Side-chain chemistry of an antibody against head decoration protein D

How can an antibody grip a surface that mixes acidic side chains, small hydrophobic groups and exposed loop backbone? This site on head decoration protein D poses that problem, since polar groups give up water when covered and nonpolar ones need a partner of matching shape. Every structure and binding effect here is computed, and none is measured.

The target sequence is: MAKGFVQDGNTLTFTAPAGGVVNGKMYKVGDLVVVADGTFPAGSECEGHLVGVWEYPKTSANVAAQFAKAYLLADGSAITTTATGNTLIGVFTEAFANGDTVCTVRLNGVSVA

The starting antibody Fv is: VH: QVQLQESGPGLVKPSETLSLTCTVSGFSVSRYNWHWVRQAPGKGLEWLGVIYSDGTTHYNTPFTSRLTISVDTSKNQFSLKLSSVTAADTAVYYCARLSGPGGPHWGQGTLVTVSS VL: EIVLTQSPDFQSVTPKEKVTITCRASQSVWVFLHWYQQKPDQSPKLLIKHISTLLSGIPSRFSGSGSGTDFTLTINSLEAEDAATYYCQQRYSSSLTFGQGTKLEIK

Here is the predicted structure of the unmutated complex.
Amino acid sequence: MAKGFVQDGNTLTFTAPAGGVVNGKMYKVGDLVVVADGTFPAGSECEGHLVGVWEYPKTSANVAAQFAKAYLLADGSAITTTATGNTLIGVFTEAFANGDTVCTVRLNGVSVA
Amino acid sequence: QVQLQESGPGLVKPSETLSLTCTVSGFSVSRYNWHWVRQAPGKGLEWLGVIYSDGTTHYNTPFTSRLTISVDTSKNQFSLKLSSVTAADTAVYYCARLSGPGGPHWGQGTLVTVSS
Amino acid sequence: EIVLTQSPDFQSVTPKEKVTITCRASQSVWVFLHWYQQKPDQSPKLLIKHISTLLSGIPSRFSGSGSGTDFTLTINSLEAEDAATYYCQQRYSSSLTFGQGTKLEIK
């Protein structure tokens, strides 16, 4: 094991923001987007997933190609194909058609803009 | 594991309403889009319509005046009502999730016969 | 409405031979073309999604190809259990459609 290794970094501990967190919902915490690992009130210490493939609501009208860029809406409610005003979080794992209200995305696990 | 099971009367009289229910196990019925598909004996597959996770519907054009698809979240079910049936509506009826992650899930199908 | 026309309607084939089934769409369906297999008294089973992606557990003798409006399902080295009716399906439009079906029988 290389010197300085602490953990794989697939999950990190963070303080739940104002409004708290809901299990399985995505949150922008600082410069990361995470999937909350549980439901916690604001100020609670909790865990977030930075990587992995996640099922999540999708903007119904969007058509996405496999591995197209996936963006989280500013309010965290759904994934969109529209870059402007939204946060790049990774890619769609397969194609999703107009009318699909759920998708699968692979989180990139890197700092976001 | 997701399972879909159709239920309802196997015999319906002409001019009456065909009513079927699909019971969903393993997932919340409110999370996905749910479809009805039918197959007349010896014929191909015919898509009837969809209810979206937001509760809106879209029906195949020939059925827009006769078809209603609805959801009962308390029972984790979605339903089909087809009014004013004729012998031409005799078919095996399938409920299905045709879109979304994990691939499609189909019910086993139920035969509905329209006869006097 | 997007019409899917399959060819042939019916084919009687010898085991271990290659089978090709075509599906032609009346307008582009992009990548949203899928292939189903249906055996008698069974629900349809998805074989291939998005033109060419084999589902888990589907034998590698099945493959799909094509683009836009012209699509092909290929069974390389047919086996007896492949006797079934095959349907293409599009999900590009909000009004889903199926092809009329291709029935395969084994000689």

The prefixes H: and L: mark the antibody's heavy and light chains, and target residues have no prefix. Numbering is sequential along each chain. Each mutant is made from the running best, initially the starting design.

H:P101, in CDR-H3, rests against E55, V102 and T104 on the target's strands. Is H:P101Y harmful or helpful to the complex?

Neither; it is predicted to be roughly neutral, so proline stays. Tyrosine meets E55 and T104 and makes a backbone hydrogen bond to E55, but the packing against V102 is lost, as is a hydrogen bond from H:S99 to D100. Gains and losses plausibly cancel.

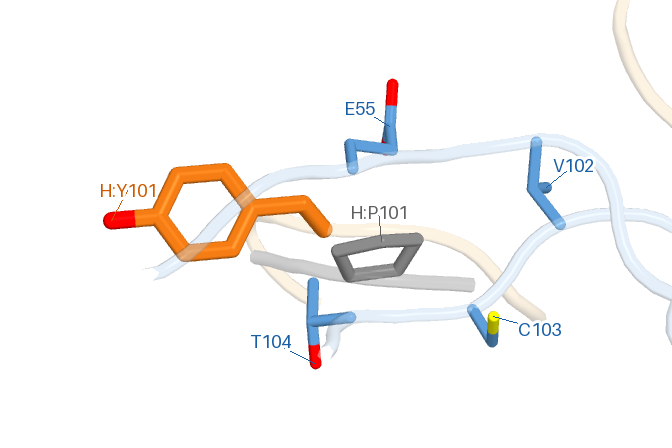
H:P101Y beside E55, V102, C103 and T104, with the old side chain gray, the new one orange and target residues blue. Dashes in these pictures mark polar contacts in a single prediction; the text counts only contacts that most of the models share.

H:N33, in CDR-H1, hydrogen-bonds to T101 and the backbone of G99. Is the H:N33D mutant an improvement or a regression over the running best?

A large predicted regression, so asparagine stays. The mutant has no reliable pose. Aspartate cannot donate hydrogen bonds as the amide can, and its charge probably suits this acidic loop poorly.

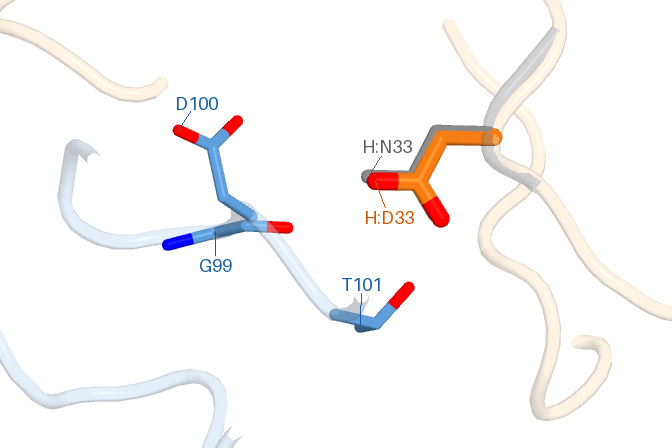
H:N33D, overlaid on the earlier design's pose, near G99, D100 and T101.

L:R91, in CDR-L3, forms a salt bridge with D100. What does L:R91K do to target engagement?

Engagement is predicted to be far weaker, and arginine is kept. No trustworthy complex emerges. Since lysine preserves the charge, arginine's reach or its broad hydrogen-bonding head seems to matter.

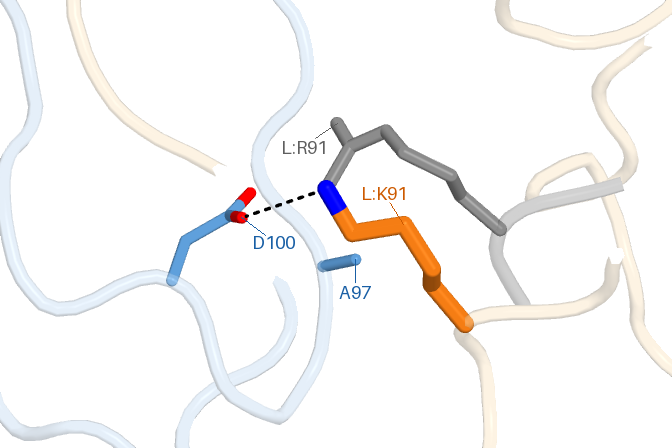
L:R91K with target residues A97 and D100.

H:Y52 in CDR-H2 lies against G99, H:S99 in CDR-H3 hydrogen-bonds to D100, and L:L96 in CDR-L3 has no steady target contact. Does combining H:Y52L, H:S99G and L:L96E weaken binding?

No, it strengthens predicted binding, and this mutant becomes the running best. H:L52 sits against T101, H:G99 only grazes D100, L:E96 makes no lasting contact, and H:P101 gains packing against C103. Leucine may fit better, or glycine may let CDR-H3 settle, but this mutant cannot separate the three substitutions.

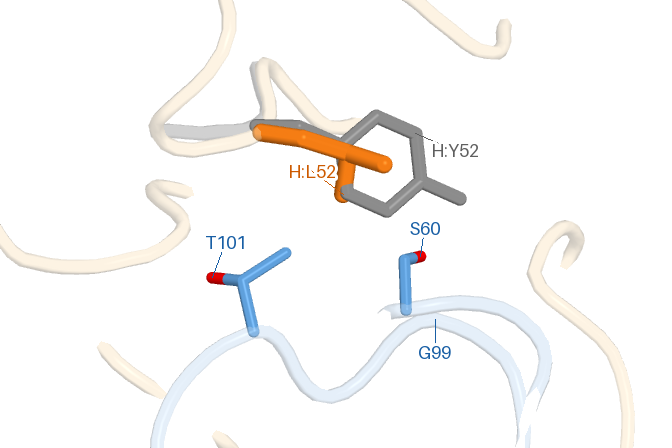
H:Y52L with target residues S60, G99 and T101.

L:K49, a framework residue, forms a salt bridge with E94. Is binding worse or better with L:K49F?

Far worse in the prediction, so lysine remains. The mutant cannot be placed with confidence. Phenylalanine likely leaves the E94 carboxylate facing a nonpolar ring with no countercharge.

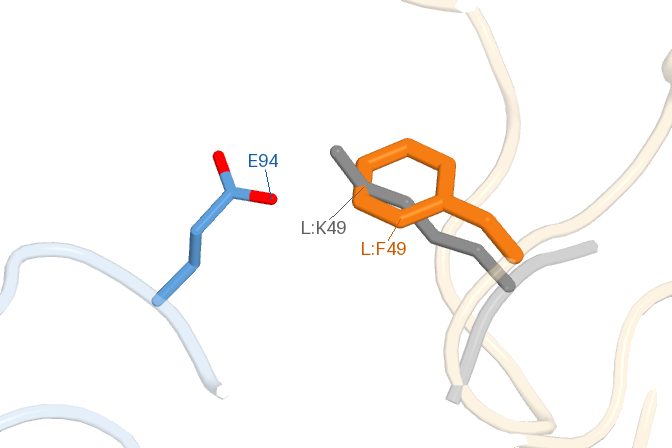
L:K49F with target residue E94.

H:R31, in CDR-H1, pairs its charge with E55. Does H:R31K harm or help the complex?

Neither; computed binding is about the same, and the running best keeps arginine. Lysine also forms the salt bridge, while L:H50 picks up contact with E94. Either positive side chain apparently serves here, unlike at L:R91.

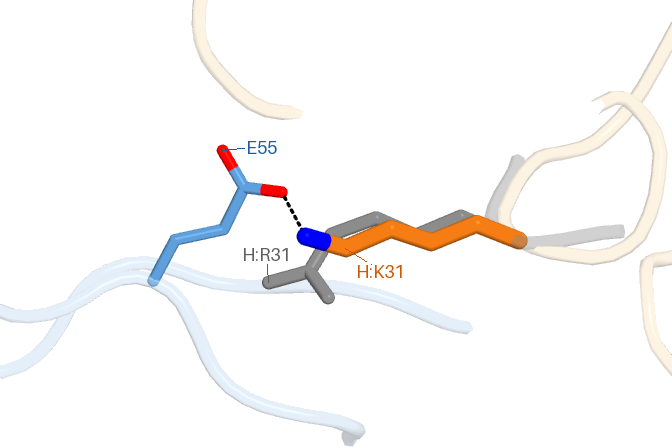
H:R31K with target residue E55.

H:Y32 in CDR-H1 hydrogen-bonds to E55 and lies against E55 and V102, H:L52 contacts T101, and H:G100 in CDR-H3 brushes D100 and V102. Is the mutant with H:Y32F, H:L52F and H:G100I an improvement or a regression?

A large computed regression, and none of the three is carried forward. There is no dependable pose to inspect. The lost hydroxyl, the bulkier ring in CDR-H2 or crowding by isoleucine could each be responsible.

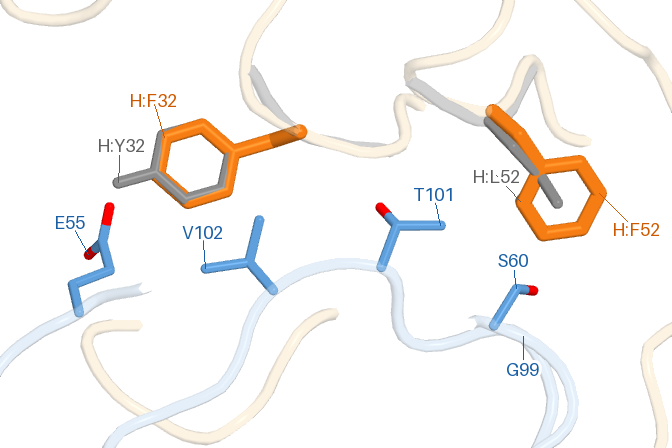
H:Y32F and H:L52F, overlaid on the earlier design's pose, near E55, S60, G99, T101 and V102.

L:H50, in CDR-L2, touches A95 and hydrogen-bonds to its backbone. What consequence does L:H50V have for engagement?

Much weaker engagement is expected, so histidine stays. The bound arrangement becomes uncertain. Valine has no side-chain hydrogen bond to offer and may be too short to cover A95.

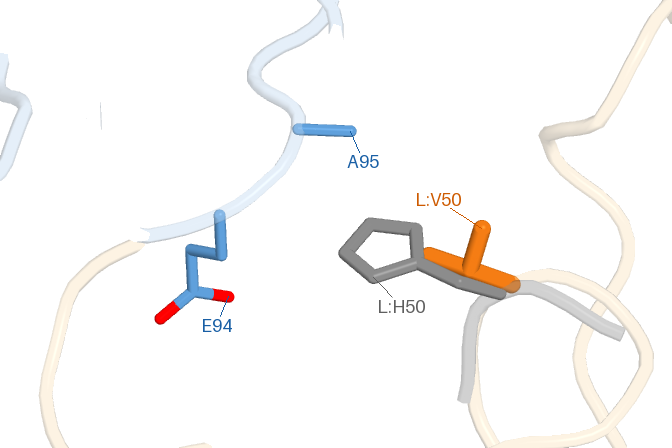
L:H50V, overlaid on the earlier design's pose, near E94 and A95.

L:F32, in CDR-L1, nestles against V63, A95, F96 and A97. Does L:F32K weaken binding?

Yes, predicted binding falls sharply, and phenylalanine is retained. No convincing pose is found. Lysine probably puts a charge on a hydrophobic patch while removing the flat ring that covers it.

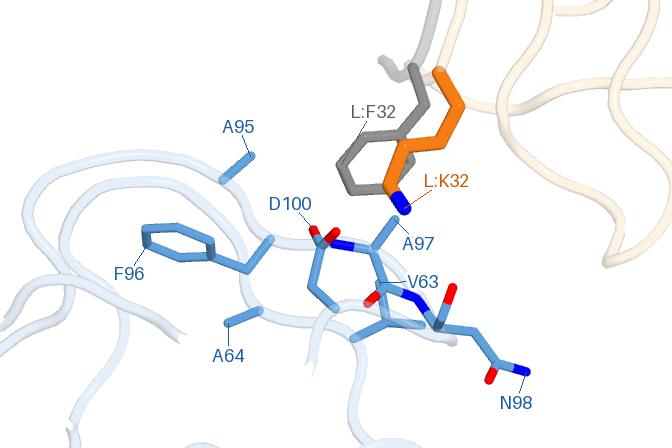
L:F32K, overlaid on the earlier design's pose, with target residues including V63, A95, F96 and A97.

L:S94, in CDR-L3, makes only glancing contact with N98. Is binding worse or better with L:S94T?

Better, as modelled, and the substitution joins the running best. Threonine packs against N98. Its extra methyl group likely closes a small gap while the hydroxyl is preserved.

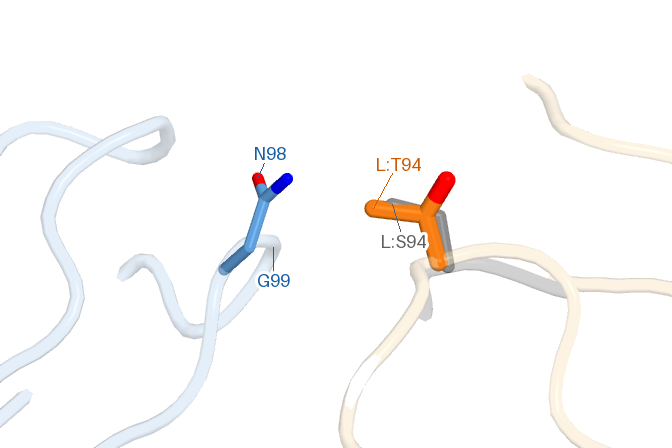
L:S94T with target residues N98 and G99.

L:K49 still forms its salt bridge with E94. Is L:K49V harmful or helpful to the complex?

It is predicted to be very harmful and is set aside. Again the pose is unreliable. Both a small and a large nonpolar residue fare badly here, which points to the lost charge more than to size.

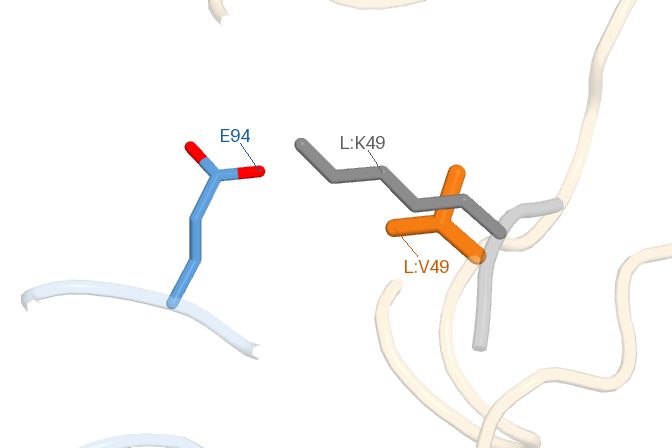
L:K49V with target residue E94.

H:Y32 offers E55 a hydrogen bond and rests on E55 and V102. Is the H:Y32N mutant a step forward or back?

A long step back in computed binding, so tyrosine stays. The new contacts cannot be read reliably. Asparagine can form hydrogen bonds, but probably lacks the reach and packing surface of the ring.

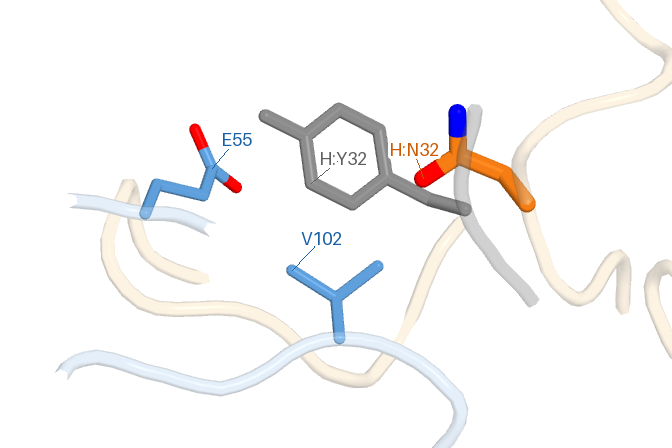
H:Y32N with target residues E55 and V102.

H:Y32V replaces that same tyrosine, beside E55 and V102, with a branched hydrophobic residue. What follows for engagement?

Far weaker engagement is predicted, and the running best is unchanged. This mutant also lacks a credible pose. Taken with H:Y32N, it suggests that neither a short polar group nor a short nonpolar one replaces a ring tipped with a hydroxyl.

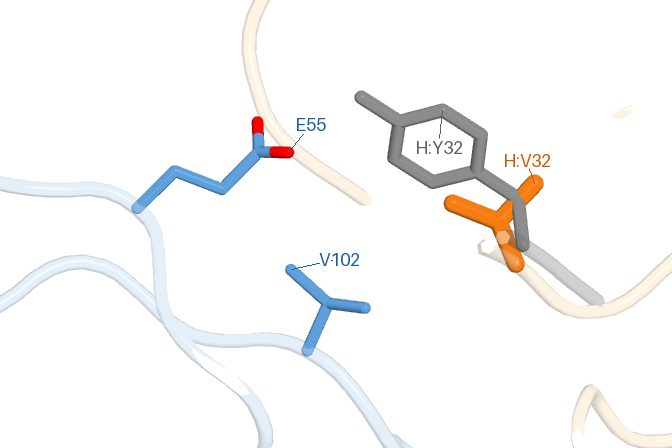
H:Y32V, overlaid on the earlier design's pose, near E55 and V102.

L:E96 has no steady contact with the target, and L:E96L restores the starting leucine. Does this weaken binding?

No, modelled binding strengthens, and this mutant becomes the running best. Leucine has no steady target contact either, but the H:G100 backbone gains a hydrogen bond to D100. The effect seems indirect, perhaps through loop support or the removal of negative charge near an acidic site. It also suggests that the earlier triple substitution gains in spite of its glutamate.

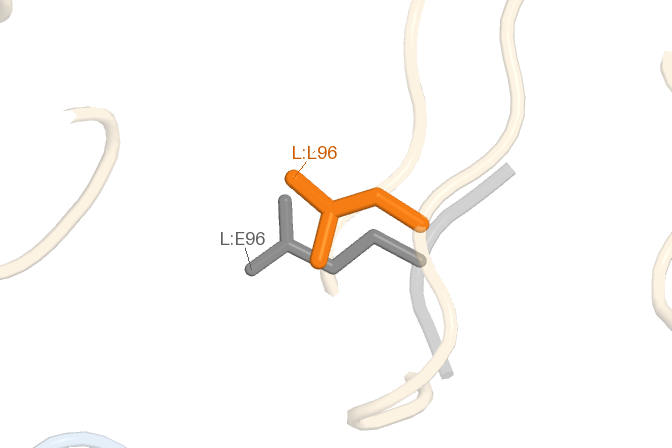
L:E96L, with no target residue close enough to be drawn.

H:L52 leans on T101. Is binding worse or better with H:L52P?

Worse, by prediction, so leucine is kept. Proline scarcely reaches T101. Lost packing is the likely cause, and the ring may also constrain the CDR-H2 backbone.

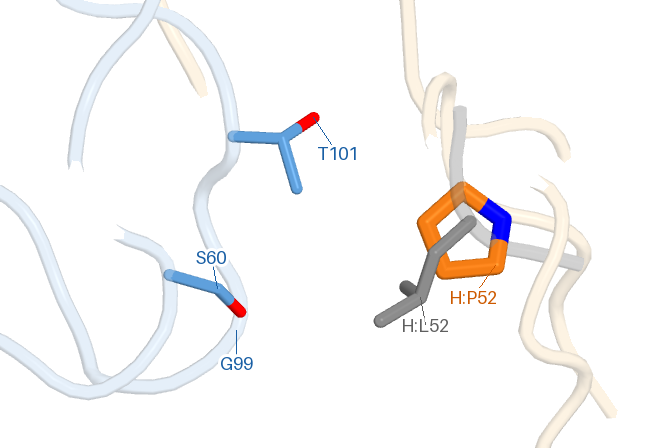
H:L52P with target residues S60, G99 and T101.

The best design overall carries H:Y52L, H:S99G and L:S94T. It is predicted to bind far better than the start, although its modelled interface is only moderately confident.

Its sequence is: VH: QVQLQESGPGLVKPSETLSLTCTVSGFSVSRYNWHWVRQAPGKGLEWLGVILSDGTTHYNTPFTSRLTISVDTSKNQFSLKLSSVTAADTAVYYCARLGGPGGPHWGQGTLVTVSS VL: EIVLTQSPDFQSVTPKEKVTITCRASQSVWVFLHWYQQKPDQSPKLLIKHISTLLSGIPSRFSGSGSGTDFTLTINSLEAEDAATYYCQQRYSTSLTFGQGTKLEIK

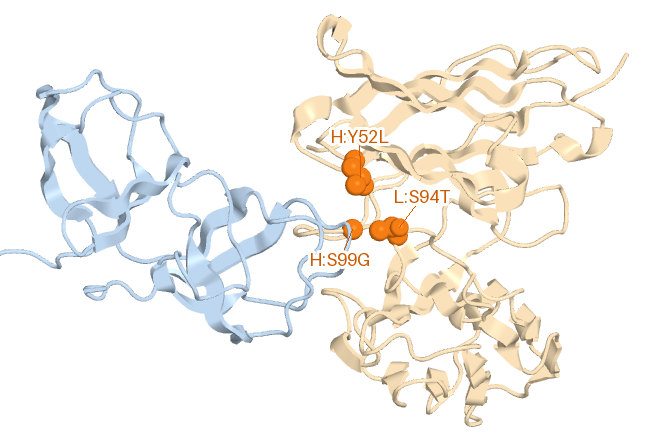
The whole final complex, with the target pale blue, the antibody pale orange and side chains that differ from the start as orange spheres.

The predictions favor a positive partner for each acidic residue of the site: L:K49 for E94, L:R91 for D100, and either H:R31 or H:K31 for E55. They favor rings at L:F32 over the hydrophobic patch, at L:H50 against A95 and at H:Y32 against E55 and V102, along with the neutral amide of H:N33 beside G99 and T101. The fit appears to benefit from L:T94 against N98, from nonpolar L:L96, and from H:L52 with H:G99, a pair introduced only together. H:P101 covers the strands and tolerates tyrosine.

The predictions disfavor removing the charge of L:K49, shortening L:R91 to lysine, trading the aromatic rings for small or charged side chains, replacing H:L52 with proline, and adding acids in place of H:N33 or L:L96.